The surface this nanobody covers is a hydrophobic patch of helix and strand side chains, bordered by charged residues and loops. It belongs to an EthD family reductase from Actinomycetes. All structures and binding effects here are predictions, so experiments might show something different.

Target sequence: MTAKLTMIYANPVDEEEFERRYKAHKELVSQVPDLLRAEYGKVFPKEDGTPRPRWRTADLYFADYDTAVAAFEHDNGMAVGRDAFDLATGGVEFLLSDIED

Starting nanobody: QVQLQESGGGLVQPGGSLRLSCAASGFTLSEYAMSWVRQAPGEGREWVSRIRGGSGGTYYADSVKGRFTIARDNVKNTLYLLMDSLKSDDTAVYYCARKEFDPRRGGSYYYWGQGTQVTVSS

Predicted complex (target, then binder):
């Protein structure tokens, strides 16, 4: 019923540049139609000092699958997708999931 | 309608230079991260280079760093790959590509042109 879009960012080429751009990216996300909420994660450093498995996550919540699809076919959702690829020098993965409960 | 058309390929000797072009229509090229990807005979595709939308930061695979340059002309809506010091290993079909999130397919996919053949042979 409730759907979410998860975005998973790999470690970027330039961490400071990513973080500067990500602030504006979150503003684009706030303009996505019918978005119920967004959660922005920054992955914890590993205790052994090796590189993080991933850099950041974002979880965007929608009432259902059709609402999520329509939001990302709208100009504002398309802008988020476009900006994510521009931002993600290490890569980004998108996962659209049904929230089971 | 989004279209990408590569050109400028050809036969060149090792150590030679070549400039590939990719004419884009149906979208403003400078708003998107754009890539060059190549595919040698019998092999999978290999990412070559990327240019960021907007200010145009550039990125290269290690195999081409220092030899290839990605560039764009926003007036002509055209992406370029300037290739110097070509080697036989660079022989491939070269595609310009735009990555896209497609919510109905549940993931990220490349949109590509038809490709242009580069052959480096003595």
């Amino acid at each position: 019923m409730t759907a979410k879009l998860t975005m998973i960012y790999a470690n970027p080429v330039d961490e400071e540049e990513f973080e500067r751009r990500y602030k504006a990216h979150k503003e684009l996300v706030s303009q996505v139609p019918d978005l119920l909420r967004a959660e922005y994660g920054k992955v914890f450093p590993k205790e052994d000092g090796t590189p993080r498995p991933r850099w950041r996550t974002a979880d965007l919540y929608f009432a259902d699958y059709d609402t999520a699809v329509a939001a990302f076919e709208h100009d504002n959702g398309m802008a988020v997708g476009r900006d994510a690829f521009d931002l993600a020098t290490g890569g980004v993965e998108f996962l659209l999931s049904d929230i089971e409960d | 309608q989004v279209q990408l058309q590569e050109s400028g390929g050809g036969l060149v000797q090792p150590g030679g230079s070549l400039r590939l072009s990719c004419a884009a229509s149906g979208f403003t090229l400078s708003e998107y991260a754009m890539s060059w990807v190549r595919q040698a005979p019998g092999e999978g595709r290999e990412w070559v280079s990327r240019i960021r939308g907007g200010s145009g930061g550039t990125y290269y695979a290690d195999s081409v760093k220092g030899r290839f340059t990605i560039a764009r002309d926003n007036v002509k809506n055209t992406l370029y790959l300037l290739m110097d010091s070509l080697k036989s290993d660079d022989t491939a079909v070269y595609y310009c590509a735009r990555k896209e999130f497609d919510p109905r397919r549940g993931g990220s996919y490349y949109y590509w042109g038809q490709g242009t053949q580069v052959t480096v042979s003595s």

Numbering runs sequentially along each chain, not by an antibody scheme. At the outset, the binder's CDR3 loop covers target L5, V69, F72, F85 and F94, CDR2 lies against V13, E17, D86 and T89, and CDR1 touches R82. Each mutant is compared with the parent sequence, meaning the best design so far, and every mutation is in the binder.

Is R52->G predicted to be deleterious to binding? In CDR2, R52 forms a salt bridge with target E17, hydrogen-bonds to the backbone of D86 and L87, and rests against D86 and R21.

Result: No, it is predicted to be advantageous, and this becomes the parent sequence. G52 only grazes target D86, but binder A33 now contacts that aspartate and binder R50 forms a salt bridge with it. Removing the arginine probably relieves repulsion from target R21 and lets its neighbours settle around D86.

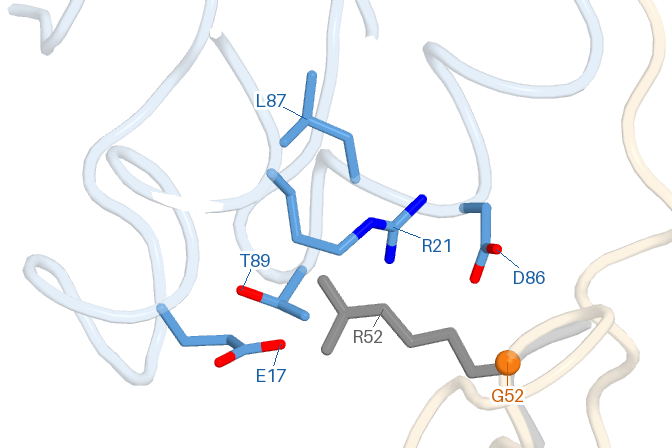
R52->G near target E17, R21, D86 and L87, with the old side chain gray, the new residue orange and target residues blue. Here and below, any dashes link polar atoms that lie close in one sampled model; only those that persist from model to model count as bonds in the text.

What is the expected affinity change for T28->A + G57->N? Neither T28 in CDR1 nor G57 in CDR2 keeps a steady hold on the target.

Result: None to speak of, and the parent sequence stays. A28 makes no lasting contact, N57 brushes target E17, and the backbone of binder G54 gains a hydrogen bond to D86, with no evident net benefit.

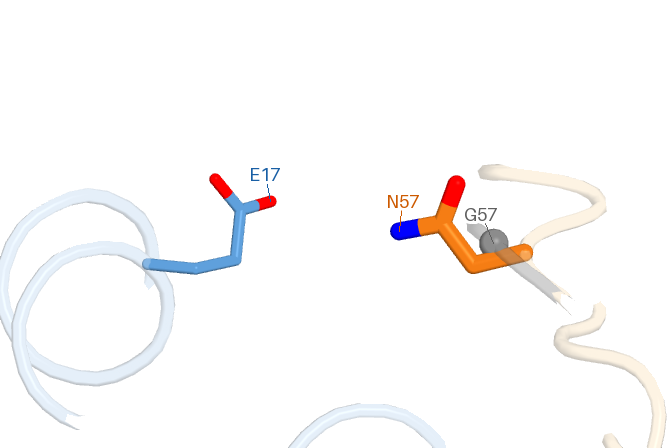
G57->N beside target E17.

Would the binder be expected to bind better or worse after R50->Y? Besides its salt bridge with target D86, this CDR2 arginine hydrogen-bonds to the backbone of F85 and D86 and leans on T89.

Result: Far worse, by prediction, and the mutant is dropped. It cannot be placed reliably on the target. Tyrosine has neither the charge nor the several hydrogen-bond donors of arginine, which may explain the loss.

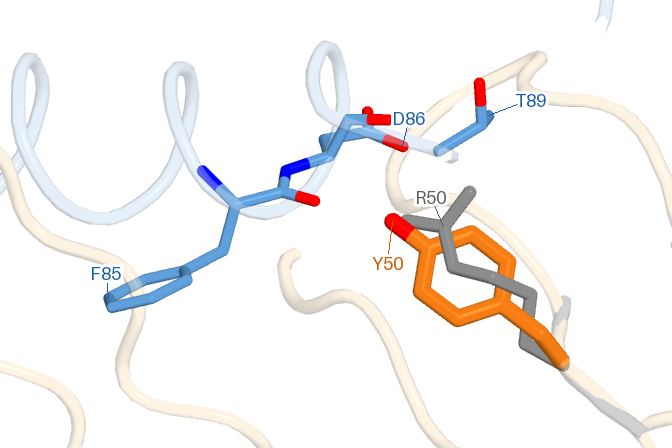
R50->Y laid onto the parent's pose, with target F85, D86 and T89.

Does Y32->T + R104->G represent a predicted improvement in binding? Y32 in CDR1 lies against target R82, while R104 in CDR3 touches V69 and forms a salt bridge with E73.

Result: No, a large predicted regression, with no dependable binding geometry. Both replacements are much smaller and presumably give up contacts with the target's helices, but their effects cannot be separated.

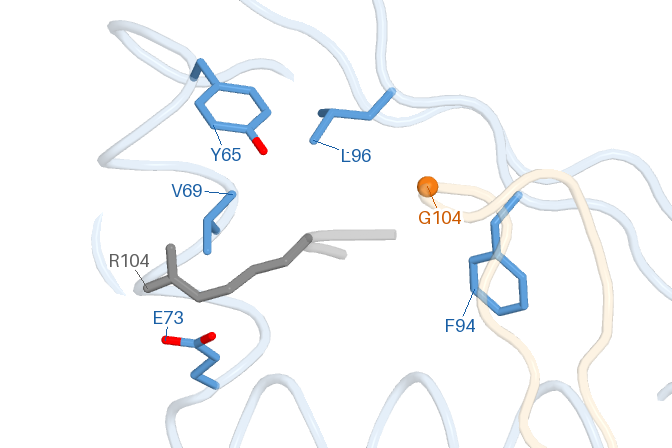
R104->G overlaid on the parent's pose, near target Y65, V69 and E73.

Is R50->Y + E100->L deleterious to modelled binding? R50 engages target F85, D86 and T89, whereas E100 in CDR3 only skims F85.

Result: Yes, it is predicted to be severely deleterious, and no convincing complex emerges. R50->Y does similar damage alone, so all we learn about L100 is that it fails to compensate.

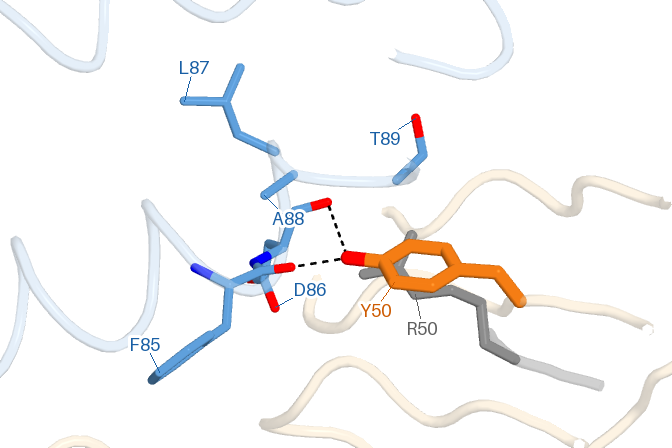
R50->Y beside the target stretch from F85 to T89.

What affinity change is expected for E100->Q + P103->L? In CDR3, E100 lightly touches target F85, and P103 sits against V69 and F72.

Result: A predicted decrease, so the parent sequence is retained. Q100 still skims F85. L103 keeps the proline's contacts and reaches target L5, while binder F101 loses L5 and meets G81. Leucine may displace F101, or the loop may miss proline's rigidity, although Q100 could also contribute.

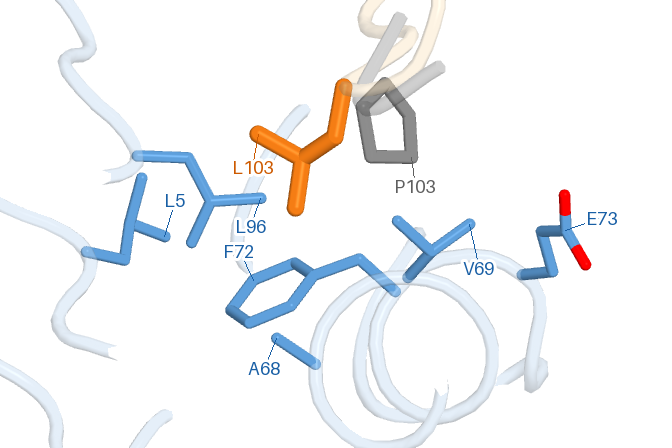
P103->L among target L5, V69, F72 and E73.

Should we expect better or worse binding after Y59->F + R104->Y? Y59 in CDR2 rests on the target loop residues V13 and T89, and R104 contacts V69 and pairs with E73.

Result: Much worse in the prediction, which yields no trustworthy arrangement of the two proteins. Both mutants lacking R104 fare badly, suggesting that its salt bridge matters, but each carries a second mutation.

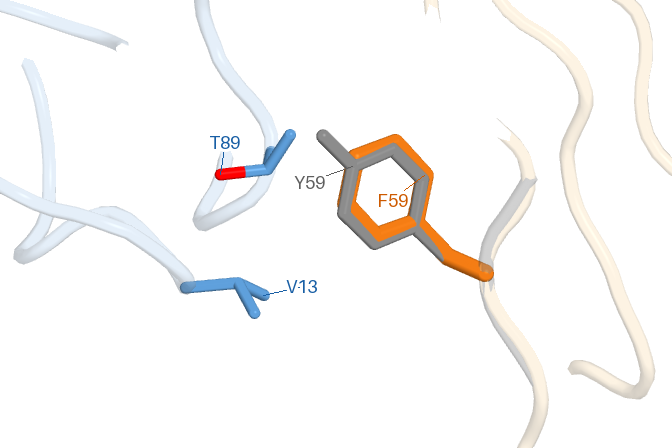
Y59->F superimposed on the parent's pose, with target V13 and T89.

Does D102->R + S108->I improve computed binding? Both positions are in CDR3, where D102 has no regular target partner and S108 touches target F85.

Result: Yes, a predicted improvement, and both mutations enter the parent sequence. I108 contacts target F94 as well as F85, R102 finds no steady partner, and binder P103 loses touch with F72. A branched hydrocarbon plausibly suits two aromatic rings better than serine does, though the charge reversal at 102 may share the credit.

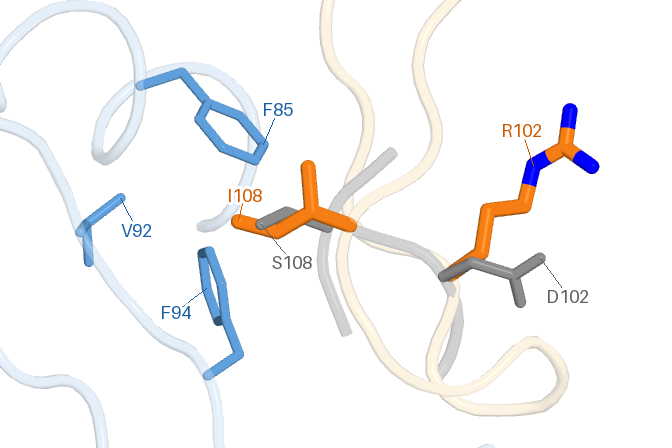
D102->R + S108->I, with target F85, V92 and F94.

Is G56->S + F101->W expected to harm binding? G56 in CDR2 makes no persistent contact, while F101 in CDR3 nestles among target L5, F72 and F94.

Result: Yes, it is predicted to be deleterious and is set aside. W101 keeps those partners and adds F85, and S56 remains unengaged. The contacts do not explain the decline; the larger ring may simply fit less comfortably.

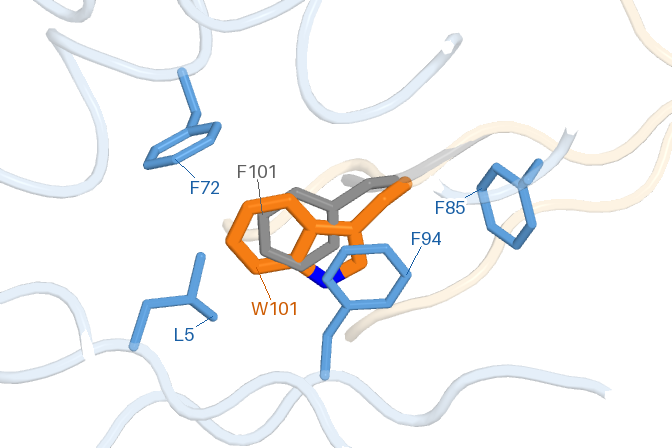
F101->W among target L5, F72, F85 and F94.

What is the expected affinity change for G52->P + Y59->F? In CDR2, G52 grazes target D86, and Y59 covers V13 and T89.

Result: A decrease in predicted affinity. Both new residues keep the old contacts, and the backbones of binder G54 and S55 gain hydrogen bonds to target D86 and R21, respectively. However, binder A33 loses D86. Proline may reshape the loop unfavourably, or the missing tyrosine hydroxyl may play a part.

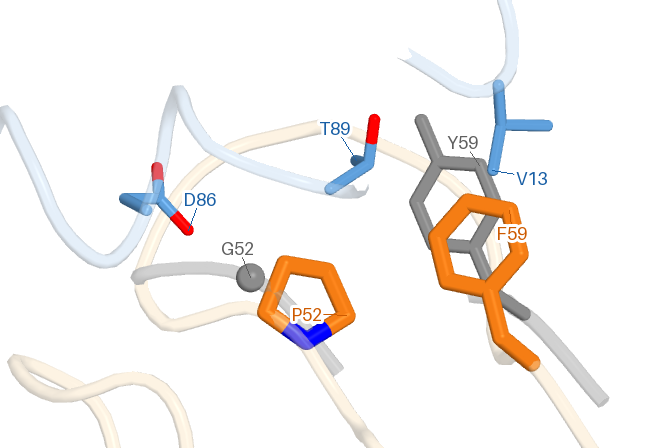
G52->P + Y59->F, with target V13, D86 and T89.

Would modelled binding be better or worse after G53->A + G57->N? In CDR2, the backbone of G53 hydrogen-bonds to target D86, and G57 has no stable contact.

Result: Better, as predicted by the model, and the pair is carried forward. A53 preserves the backbone bond, and N57 hydrogen-bonds to target E17. Since G57->N brought no gain alongside T28->A in an earlier parent, its value may depend on context. Replacing two glycines could also steady the loop.

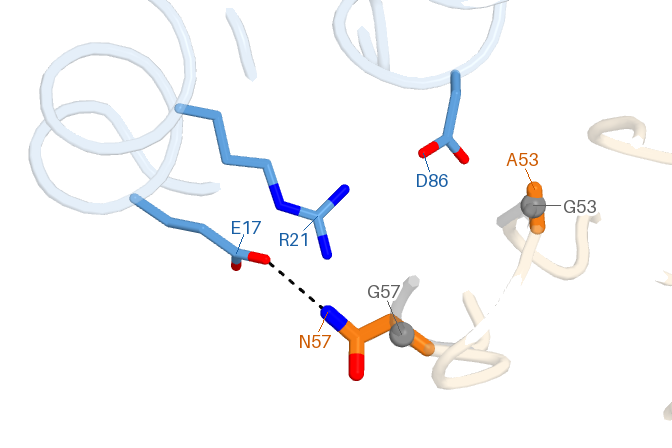
G53->A + G57->N near target E17, R21 and D86.

Does A53->G + Y59->N represent an improvement in predicted binding? A53 bonds to target D86 through its backbone, and Y59 lies across V13 and T89.

Result: No, predicted binding is neither better nor worse, and the parent sequence keeps A53 and Y59. N59 touches only T89. G53 retains its bond, the backbones of binder G54 and S55 also bond to D86, and binder A33 reaches F85. These gains may offset the lost V13 contact, and neither original side chain appears indispensable.

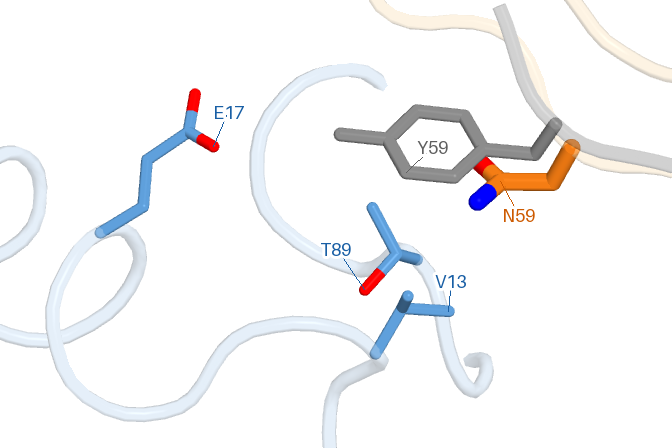
Y59->N beside target V13, E17 and T89.

Is K99->E predicted to be deleterious? K99, near the start of CDR3, lies against target F85.

Result: Yes, strongly deleterious in the prediction, with no reliable placement on the target. Lysine can lay its long hydrocarbon stem along an aromatic ring. Glutamate is shorter and would bring negative charge toward the region of target D86, and either difference could be responsible.

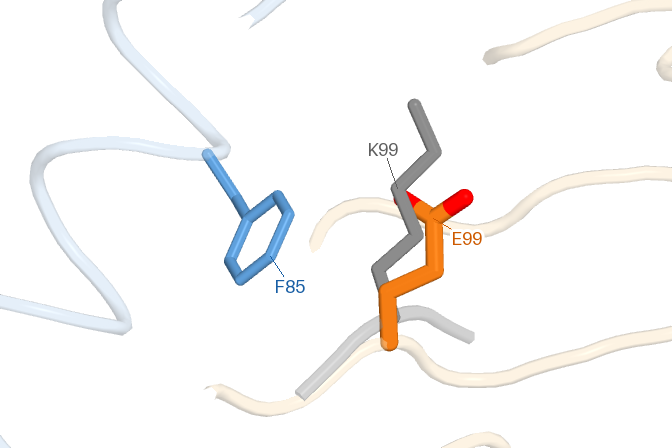
K99->E next to target F85.

What change in affinity is expected from Y110->D? This CDR3 tyrosine has no sustained contact with the target.

Result: A large predicted decrease, and the binding geometry becomes uncertain. Direct contacts offer no explanation. The ring may support the conformation of CDR3, or the added negative charge may be unwelcome near an acidic target.

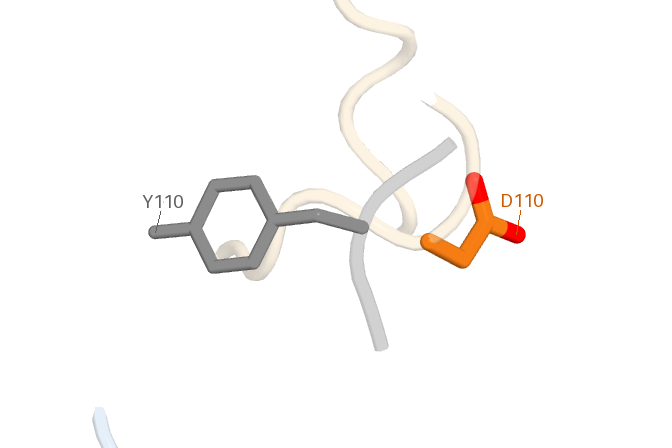
Y110->D placed on the parent's pose, with no target residue close enough to draw.

Is the binder expected to bind better or worse after A53->N + N57->R? The backbone of A53 hydrogen-bonds to target D86, and N57 bonds to E17.

Result: Worse, according to the prediction. N53 keeps the backbone bond and presses against D86, while R57 trades E17 for a salt bridge with target D14. That new pairing may not repay the lost hydrogen bond, or asparagine may crowd D86.

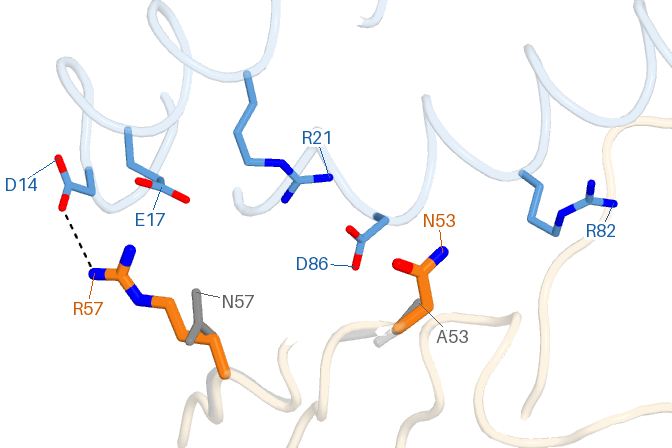
A53->N + N57->R, with target D14, E17, R21 and D86.

Does A33->I + S55->K improve modelled binding? A33 in CDR1 touches target D86, while S55 in CDR2 has no consistent partner.

Result: No, a large regression is predicted. I33 contacts both F85 and D86, K55 finds no steady contact, and binder R50 loses its hydrogen bond to the F85 backbone. The bulkier isoleucine may disturb the arginine's position, although an effect of K55 cannot be excluded.

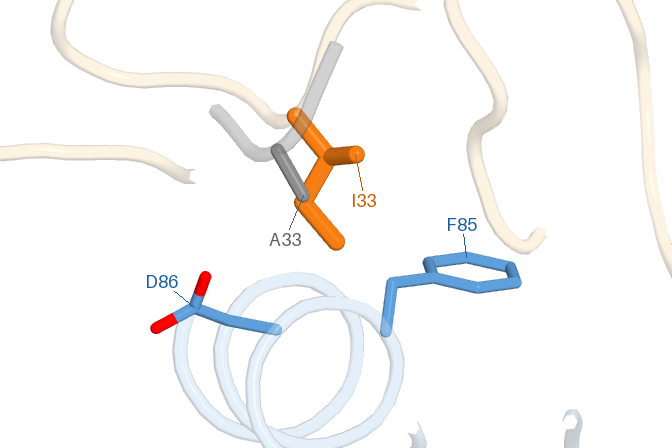
A33->I against target F85 and D86.

Is R50->F + N57->Y deleterious to computed binding? R50 forms a salt bridge with target D86, bonds to the F85 and D86 backbone and touches T89, while N57 bonds to E17.

Result: Yes, it is predicted to be deleterious, and the parent sequence stands. Y57 both hydrogen-bonds to E17 and rests against it, but F50 retains only the T89 contact. Losing the arginine's polar interactions is the likelier cause.

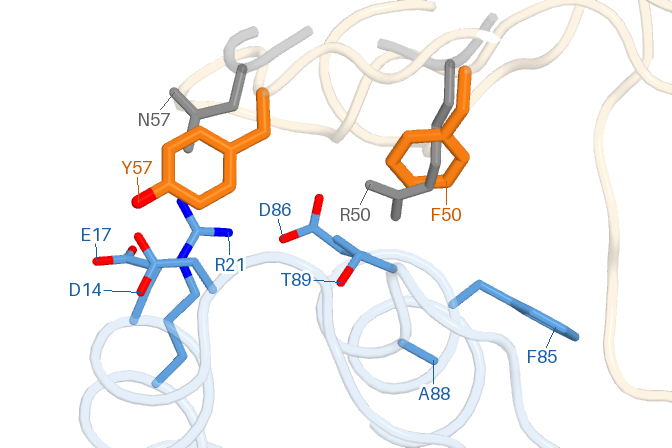
R50->F + N57->Y near target E17, F85, D86 and T89.

The best design overall carries R52->G + G53->A + G57->N + D102->R + S108->I. It is predicted to bind far better than the starting nanobody, and its interface is modelled with confidence.

Final sequence: QVQLQESGGGLVQPGGSLRLSCAASGFTLSEYAMSWVRQAPGEGREWVSRIGAGSGNTYYADSVKGRFTIARDNVKNTLYLLMDSLKSDDTAVYYCARKEFRPRRGGIYYYWGQGTQVTVSS

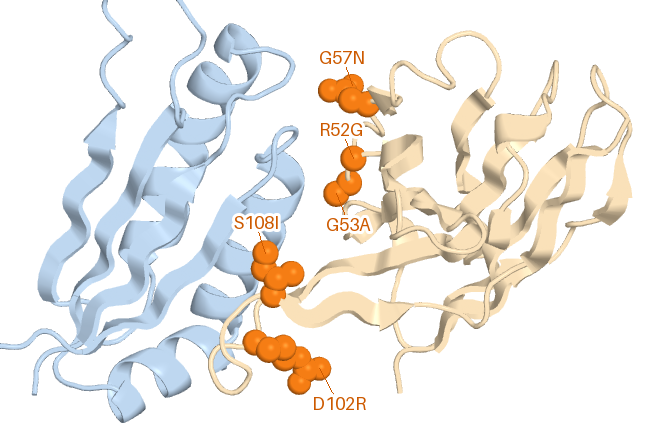
The whole final complex, with the target pale blue, the binder pale orange and side chains that differ from the start as orange spheres.

The predictions favor a binder that meets target D86 with polar groups and covers the neighbouring hydrophobic patch with well-fitted side chains. On the polar side, they favor arginine at binder position 50, glycine at 52, and small residues at 33 and 53, where a methyl group and a backbone hydrogen bond, respectively, engage D86. Asparagine at 57 can bond to target E17. Tyrosine at 59 covers V13 and T89, though asparagine is tolerated there alongside G53.

Over target L5, V69, F72, F85 and F94, the favored CDR3 offers K99, F101, P103 and I108, with R104 pairing with E73. In CDR1, Y32 rests on target R82. The evidence is cleanest for binder R50, G52, K99 and Y110, whose positions are each changed alone; the other preferences, including R102, rest on paired mutations.

The predictions argue against aromatic residues at 50, arginine at 52 near target R21, and acidic residues at 99 or 110. More tentatively, they discourage extra bulk at 33, 101 and 103 and removal of R104. Additional contacts do not guarantee better predicted binding, and a residue with no steady target contact may still be needed.